Engineer: The target is a DprA winged helix domain-containing protein from the Terrabacteria group, possibly just one domain of it: MKLPNKVITYKESLLAKFPIVLAILKDQEIAVDLLYKKMKSKVDDIGEFMEIMDCLYALGKIELDVKKGVIRYVA

The starting binder is a nanobody: QLQLVESGGGLVQAGGSMRLSCAASGTISWTSMGWHRQAPGKQRELVARIIQGLMDYDDSVKGRFTISRDNTKNTVYLQMNSLKVEDTAVYYCAAGPLIRVRGPRLTPYWGQGTQVTVSS

Co-folded model of the target and the binder:
């Protein structure tokens, strides 16, 4: 997985959090607000959390299940 | 298909307030909805988004703008207070799984846009 390197220090910190989010999602489908609650101690603010979600979605690693209202890991 | 119709734009004096509305067709309760804006000569940028009760704002509008959603009317609102000349832009409603990402496959549904002009 490679991200743009224009924000190397910030991007390295962001990248380190991807496995944490994915480990939660590998174990359970979960609503976005509940996932944020589980990640709240690990992110600086909601903006960082949403950026992680944007990146994982763009990489095809997560999807939203609109019917169930949850986020799911994509293998 | 999800379709979005914006309303509420216009001309307002600096320091004033304005409320934008975006009516959506279809179920929106687990879809990210929000607002982007495009000022003359600038790229379209995220202003505010809401998903399942989480609200995220661009730093330039925090404390002045409030996003809210009424699922019974399938409508999202942007209350804009303490408006500044630099808030002048076309405001676009957006809806999709996550609405920050740009690109053909990742582009959310967009409305037509509504002009907001803040005069000094």
């Amino acid at each position: 997985m490679k991200l743009p390197n224009k924000v190397i220090t910030y991007k390295e910190s962001l990248l380190a959090k991807f496995p944490i989010v994915l480990a939660i999602l590998k174990d359970q489908e979960i609503a976005v607000d509940l996932l944020y609650k589980k990640m709240k101690s690990k992110v600086d603010d909601i903006g960082e959390f949403m950026e992680i979600m944007d990146c994982l979605y763009a990489l095809g690693k997560i999807e939203l299940d609109v019917k169930k209202g949850v986020i799911r890991y994509v293998a | 298909q999800l379709q979005l119709v914006e309303s509420g734009g216009g001309l307002v004096q600096a320091g004033g307030s304005m409320r934008l509305s975006c009516a959506a067709s279809g179920t929106i309760s687990w879809t990210s909805m929000g607002w982007h804006r495009q000022a003359p000569g600038k790229q379209r940028e995220l202003v505010a988004r809401i998903i399942q009760g989480l609200m995220d704002y661009d730093d330039s509008v925090k404390g002045r703008f409030t996003i809210s959603r009424d699922n019974t009317k399938n409508t999202v609102y942007l209350q804009m207070n303490s408006l500044k000349v630099e808030d002048t832009a076309v405001y676009y409603c957006a809806a999709g799984p996550l609405i920050r990402v740009r690109g053909p496959r990742l582009t959310p549904y967009w409305g037509q846009g509504t002009q907001v002009t803040v005069s000094s």

Where does it sit?

Analyst: Its CDR2 and CDR3 loops meet a helical face of the target, where hydrophobic residues such as Val32, Met50 and Tyr57 lie beside the acidic Asp33 and Asp54. Numbering is sequential along each chain, with no antibody scheme. All structures and outcomes here are computed predictions, untested by experiment.

Engineer: Is the variant with binder leucine 54 to isoleucine expected to bind worse?

Analyst: Yes, worse. In CDR2, Leu54 nestles among target Val32, Asp33, Tyr36, Ile46 and Phe49. The variant has no reliable pose, but isoleucine branches closer to the backbone and may fit this mostly hydrophobic patch poorly. Leucine stays.

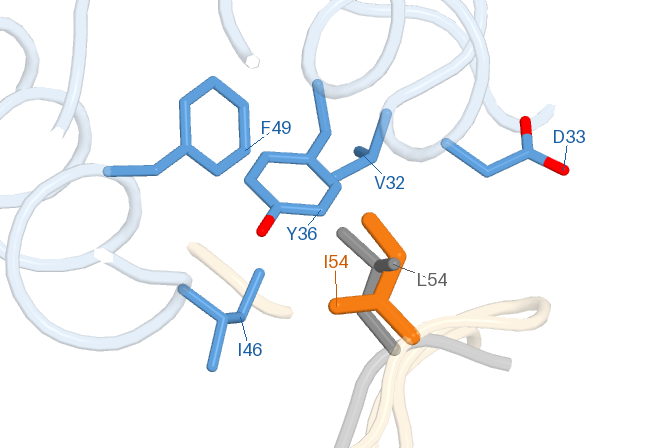
Leucine 54 (gray) to isoleucine (orange), with target Val32, Asp33, Tyr36, Ile46 and Phe49 in blue. Here and below, any dashes link polar atoms that lie close in one sampled model; the text counts only contacts that most of the models share.

Engineer: What happens with isoleucine 51 to leucine, leucine 54 to proline and arginine 100 to lysine together?

Analyst: Predicted binding gets far weaker, so none is kept. Binder Ile51 normally rests against target Val32 and Met50, while Arg100 in CDR3 grazes target Asp54. The variant cannot be placed confidently. Proline might leave the Leu54 patch unfilled, but the three effects cannot be separated.

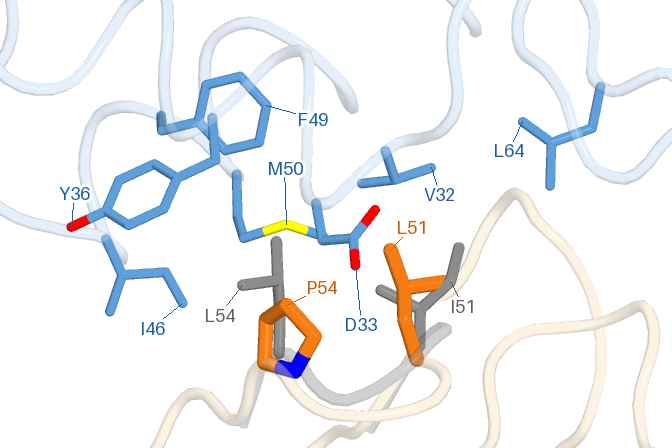
Leucine 54 to proline and isoleucine 51 to leucine, overlaid on the earlier pose near target Val32, Tyr36 and Met50.

Engineer: How does aspartate 56 to leucine stack up against the best design so far?

Analyst: Behind it in predicted binding. Asp56 in CDR2 lies against target Met50. Leucine might seem a natural partner for methionine, yet no dependable pose emerges, and the contacts don't explain the loss.

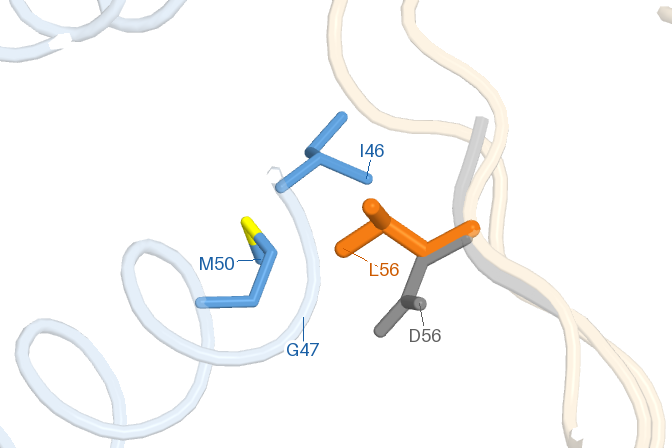
Aspartate 56 to leucine, overlaid on the earlier pose near target Ile46, Gly47 and Met50.

Engineer: Does arginine 49 to tyrosine give tighter predicted binding?

Analyst: No, weaker. Arg49 in CDR2 touches target Met50 and forms a salt bridge with target Asp54. The variant's placement is uncertain, but neutral tyrosine cannot supply that charge pairing, a likely reason for the drop. The starting design still stands.

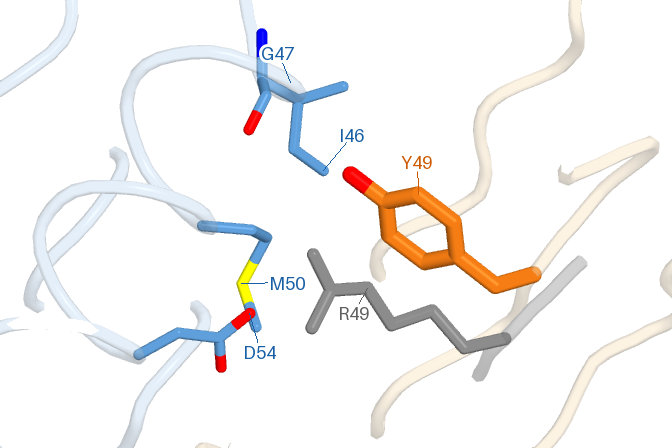
Arginine 49 to tyrosine, beside target Met50 and Asp54.

Engineer: Should I prioritize a variant combining threonine 31 to tyrosine, glutamine 52 to serine and isoleucine 99 to leucine?

Analyst: Yes, predicted binding rises, and all three carry forward. In CDR1, Tyr31 reaches target Val66, where threonine had no lasting contact. In CDR2, Ser52 trades glutamine's hydrogen bonds to the backbone of target Val32 and Gly69 for one to Asp33. Position 99 in CDR3 has no steady contact either way.

The pose also shifts: binder Pro97 meets target Leu64, while binder Arg100 forms a salt bridge with target Asp54 and binder Val101 settles against it. No single mutation can take the credit.

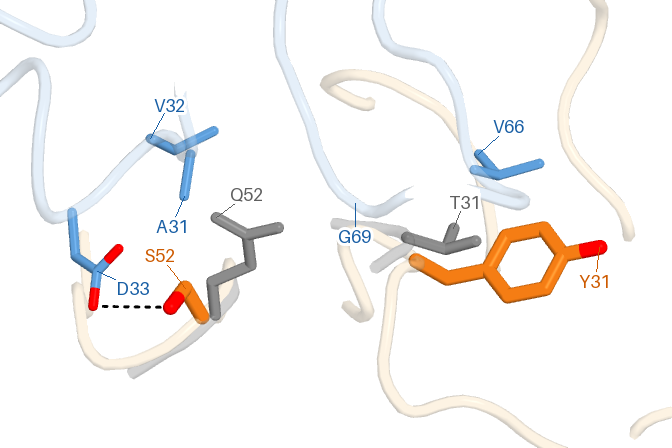
Glutamine 52 to serine and threonine 31 to tyrosine, with target Val32, Asp33, Val66 and Gly69.

Engineer: Does arginine 102 to threonine weaken binding?

Analyst: No, predicted binding looks unaffected. This CDR3 arginine only brushes target Tyr57 and Ala58, and threonine still brushes Tyr57, so little seems to be at stake. Arginine stays.

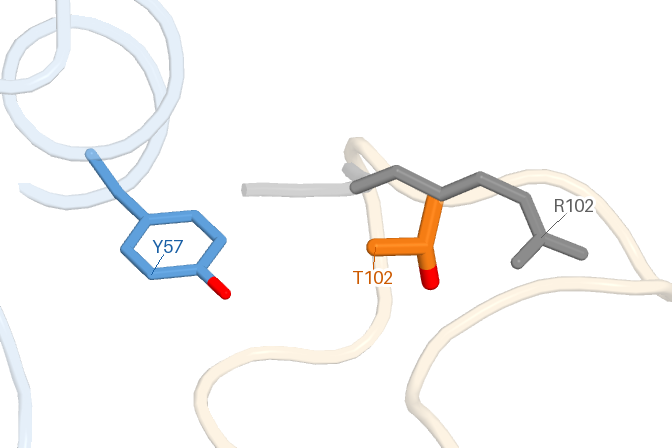
Arginine 102 to threonine, near target Tyr57.

Engineer: Take isoleucine 51 to leucine, aspartate 56 to phenylalanine and glycine 96 to leucine. Is that variant expected to bind worse?

Analyst: Yes, far worse, and it is dropped. Beforehand, binder Ile51 contacts target Val32 and Met50, binder Asp56 also meets Met50, and Gly96 in CDR3 skims target Leu64. Afterward there is no trustworthy pose. Added bulk could crowd the interface, though this round isolates no cause.

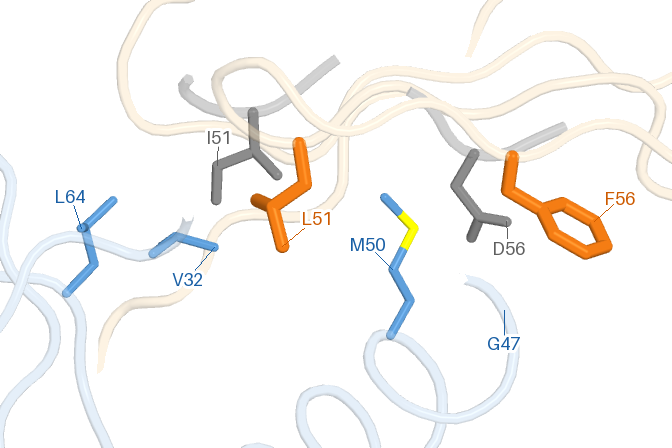
Isoleucine 51 to leucine and aspartate 56 to phenylalanine, with target Val32, Gly47, Met50 and Leu64.

Engineer: What happens if we go with leucine 106 to glycine?

Analyst: Predicted binding improves, and glycine is kept. Leu106 in CDR3 has only glancing contact with target Tyr57 and Leu64. Glycine still grazes Tyr57, and its binder neighbor Arg105 gains a backbone hydrogen bond to that tyrosine. Glycine's flexibility may let the loop settle more comfortably.

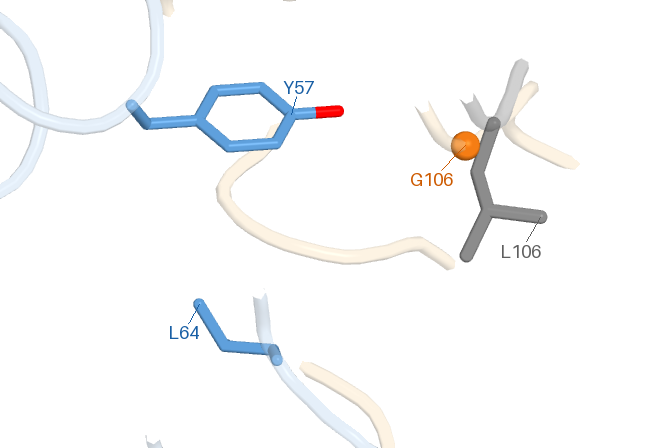
Leucine 106 to glycine, near target Tyr57 and Leu64.

Engineer: How does tryptophan 30 to serine compare with the best design so far?

Analyst: Roughly level in predicted binding, so tryptophan stays. Trp30 in CDR1 leans on the target loop at Val66 and Gly69. Serine loses Gly69 but still touches Val66 and hydrogen bonds to its backbone, which may compensate for the missing ring.

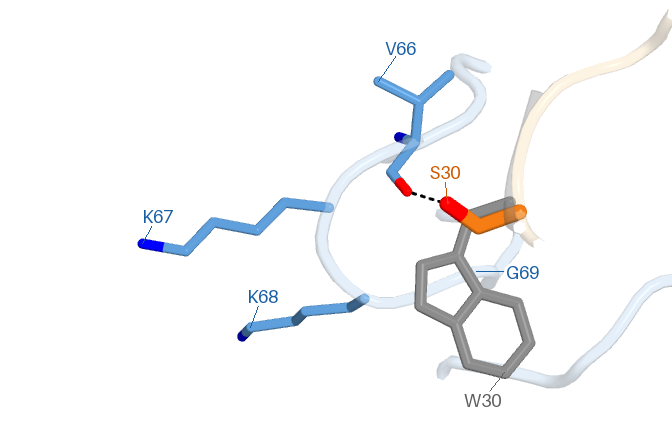
Tryptophan 30 to serine, beside target Val66, Lys67, Lys68 and Gly69.

Engineer: Is the leucine 98 to tryptophan variant predicted to bind more tightly?

Analyst: No, about as tightly, and it isn't adopted. Leu98 in CDR3 sits against target Met53 and Tyr57. Tryptophan adds target Met50, Leu64 and Ile71, plus a hydrogen bond to Asp54. However, binder Ser52 and Pro97 lose their packing against target Asp33 and Tyr57 respectively, perhaps cancelling the gain.

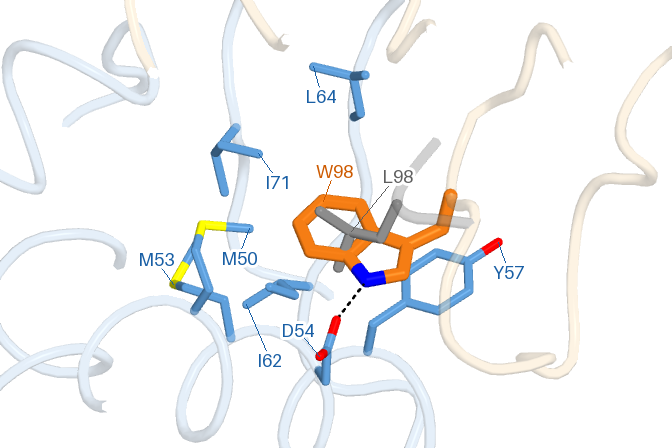
Leucine 98 to tryptophan, among target Met50, Met53, Asp54, Tyr57, Leu64 and Ile71.

Engineer: Should I prioritize tryptophan 30 to aspartate?

Analyst: No, predicted binding falls. Aspartate touches target Val66 and Lys67 without forming a salt bridge, and the Gly69 contact goes. It lacks the backbone hydrogen bond that serine makes here, and binder Ser52 loses both its hydrogen bond and its packing with target Asp33. Those losses plausibly explain the decline.

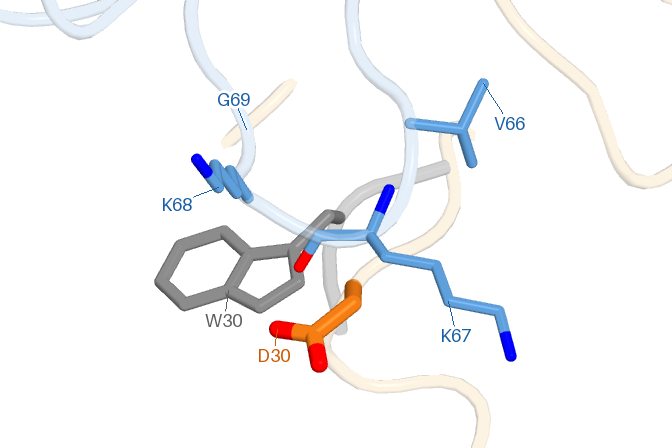
Tryptophan 30 to aspartate, beside target Val66, Lys67, Lys68 and Gly69.

Engineer: Does leucine 98 to isoleucine weaken binding?

Analyst: Yes, the predicted loss is large. Isoleucine keeps target Tyr57 but exchanges Met53 for Asp54, setting a nonpolar side chain against a charge. Binder Val101 loses contact with that aspartate, and binder Arg105 loses its backbone hydrogen bond to target Tyr57. The different branching may disturb CDR3 more widely.

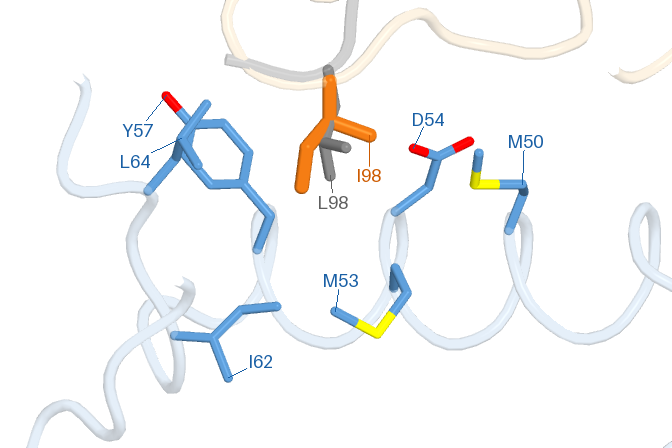
Leucine 98 to isoleucine, with target Met53, Asp54 and Tyr57.

Engineer: Is the leucine 98 to asparagine variant going to bind worse?

Analyst: No, it is predicted to bind better and becomes the best design so far. Asparagine gives up target Met53, keeps Tyr57 and hydrogen bonds to Asp54. Tryptophan also bonds to that aspartate, but the compact amide does so without costing contacts elsewhere, which may be its advantage.

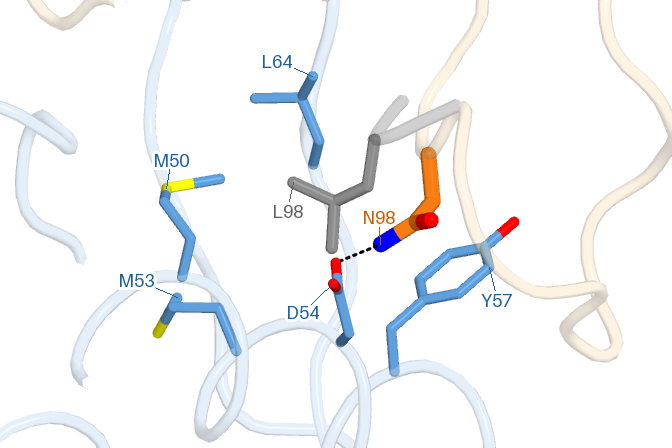
Leucine 98 to asparagine, with target Met53, Asp54 and Tyr57.

Engineer: What happens with binder serine 32 to threonine?

Analyst: Predicted binding is roughly unchanged, and serine stays. Either side chain at this CDR1 position scarcely reaches target Leu64. Binder Val101 loses contact with target Ala58, apparently at little cost.

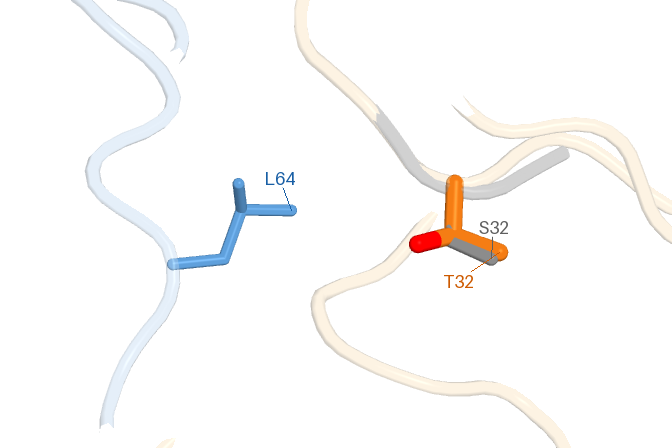
Serine 32 to threonine, near target Leu64.

Engineer: How does arginine 49 to asparagine stack up?

Analyst: Far behind the best design so far in predicted binding. The salt bridge to target Asp54 disappears, and the shorter side chain hardly reaches Met50. Binder Asp56 also loses that methionine, while binder Asn98 and Val101 lose their hold on target Asp54. Arginine's length and charge seem to support this whole cluster.

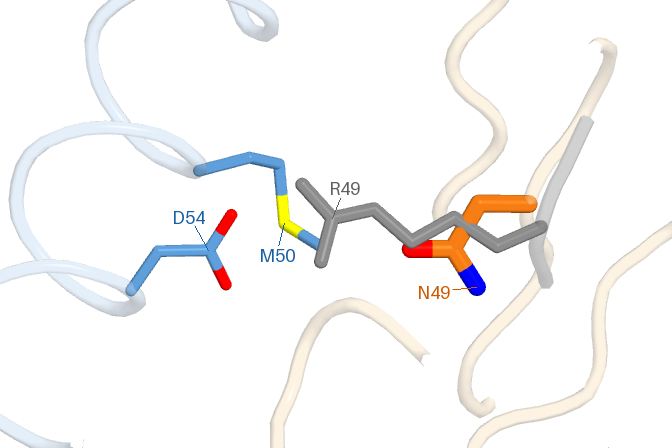
Arginine 49 to asparagine, beside target Met50 and Asp54.

Engineer: Does combining arginine 49 to tyrosine, aspartate 56 to tryptophan and proline 97 to tyrosine tighten binding?

Analyst: No, it is predicted to be far weaker. The mutations replace the arginine paired with target Asp54, the aspartate against target Met50 and the CDR3 proline against target Tyr57. No convincing pose results. Tyrosine 49 is unfavorable alone in the starting design, so it probably contributes, but the other two effects are unresolved.

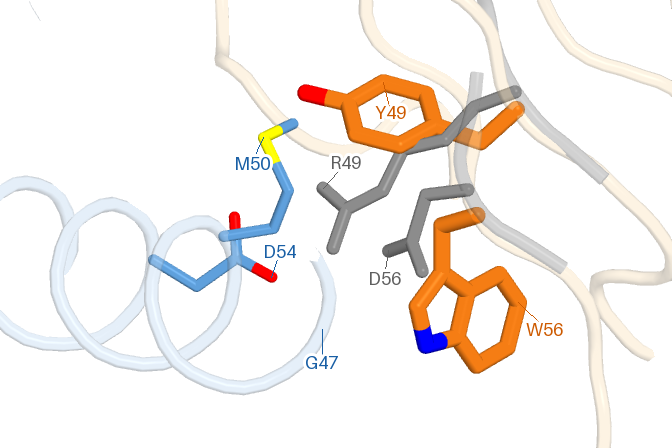
Arginine 49 to tyrosine and aspartate 56 to tryptophan, with target Gly47, Met50 and Asp54.

Engineer: Which design comes out best overall?

Analyst: The one carrying Tyr31, Ser52, Asn98, Leu99 and Gly106: QLQLVESGGGLVQAGGSMRLSCAASGTISWYSMGWHRQAPGKQRELVARIISGLMDYDDSVKGRFTISRDNTKNTVYLQMNSLKVEDTAVYYCAAGPNLRVRGPRGTPYWGQGTQVTVSS

Its predicted binding is far better than the starting design's, with moderate confidence in the modelled interface.

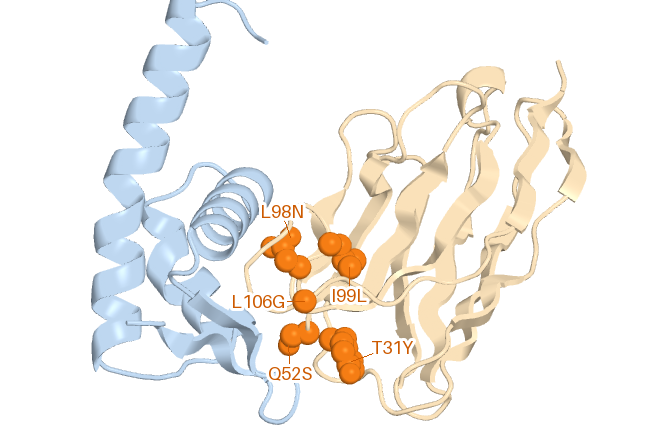
The final complex, with the target pale blue, the binder pale orange and side chains that differ from the start as orange spheres.

Engineer: So what does this target want from a binder?

Analyst: The predictions favor surrounding target Asp54 with positive charges and hydrogen bond donors, here binder Arg49, Arg100 and the compact Asn98. They also favor leucine at binder position 54, fitted to the hydrophobic patch around target Val32, Tyr36, Ile46 and Phe49, with binder Ile51 alongside. Binder Asp56 covers target Met50, and binder Pro97 meets target Tyr57.

Around that core, binder Ser52 and the Gly53 backbone hydrogen bond to target Asp33, while binder Trp30 and Tyr31 cover target Val66, although Ser52 and Tyr31 are favored only as part of a group. Glycine is preferred to leucine at binder position 106, and the tested changes at 32 and 102 matter little.

On the binder, the predictions argue against replacing Arg49, putting isoleucine at 54 or 98, leucine at 56 or aspartate at 30. They also give no reason to add bulk merely for extra contacts when neighboring residues lose theirs.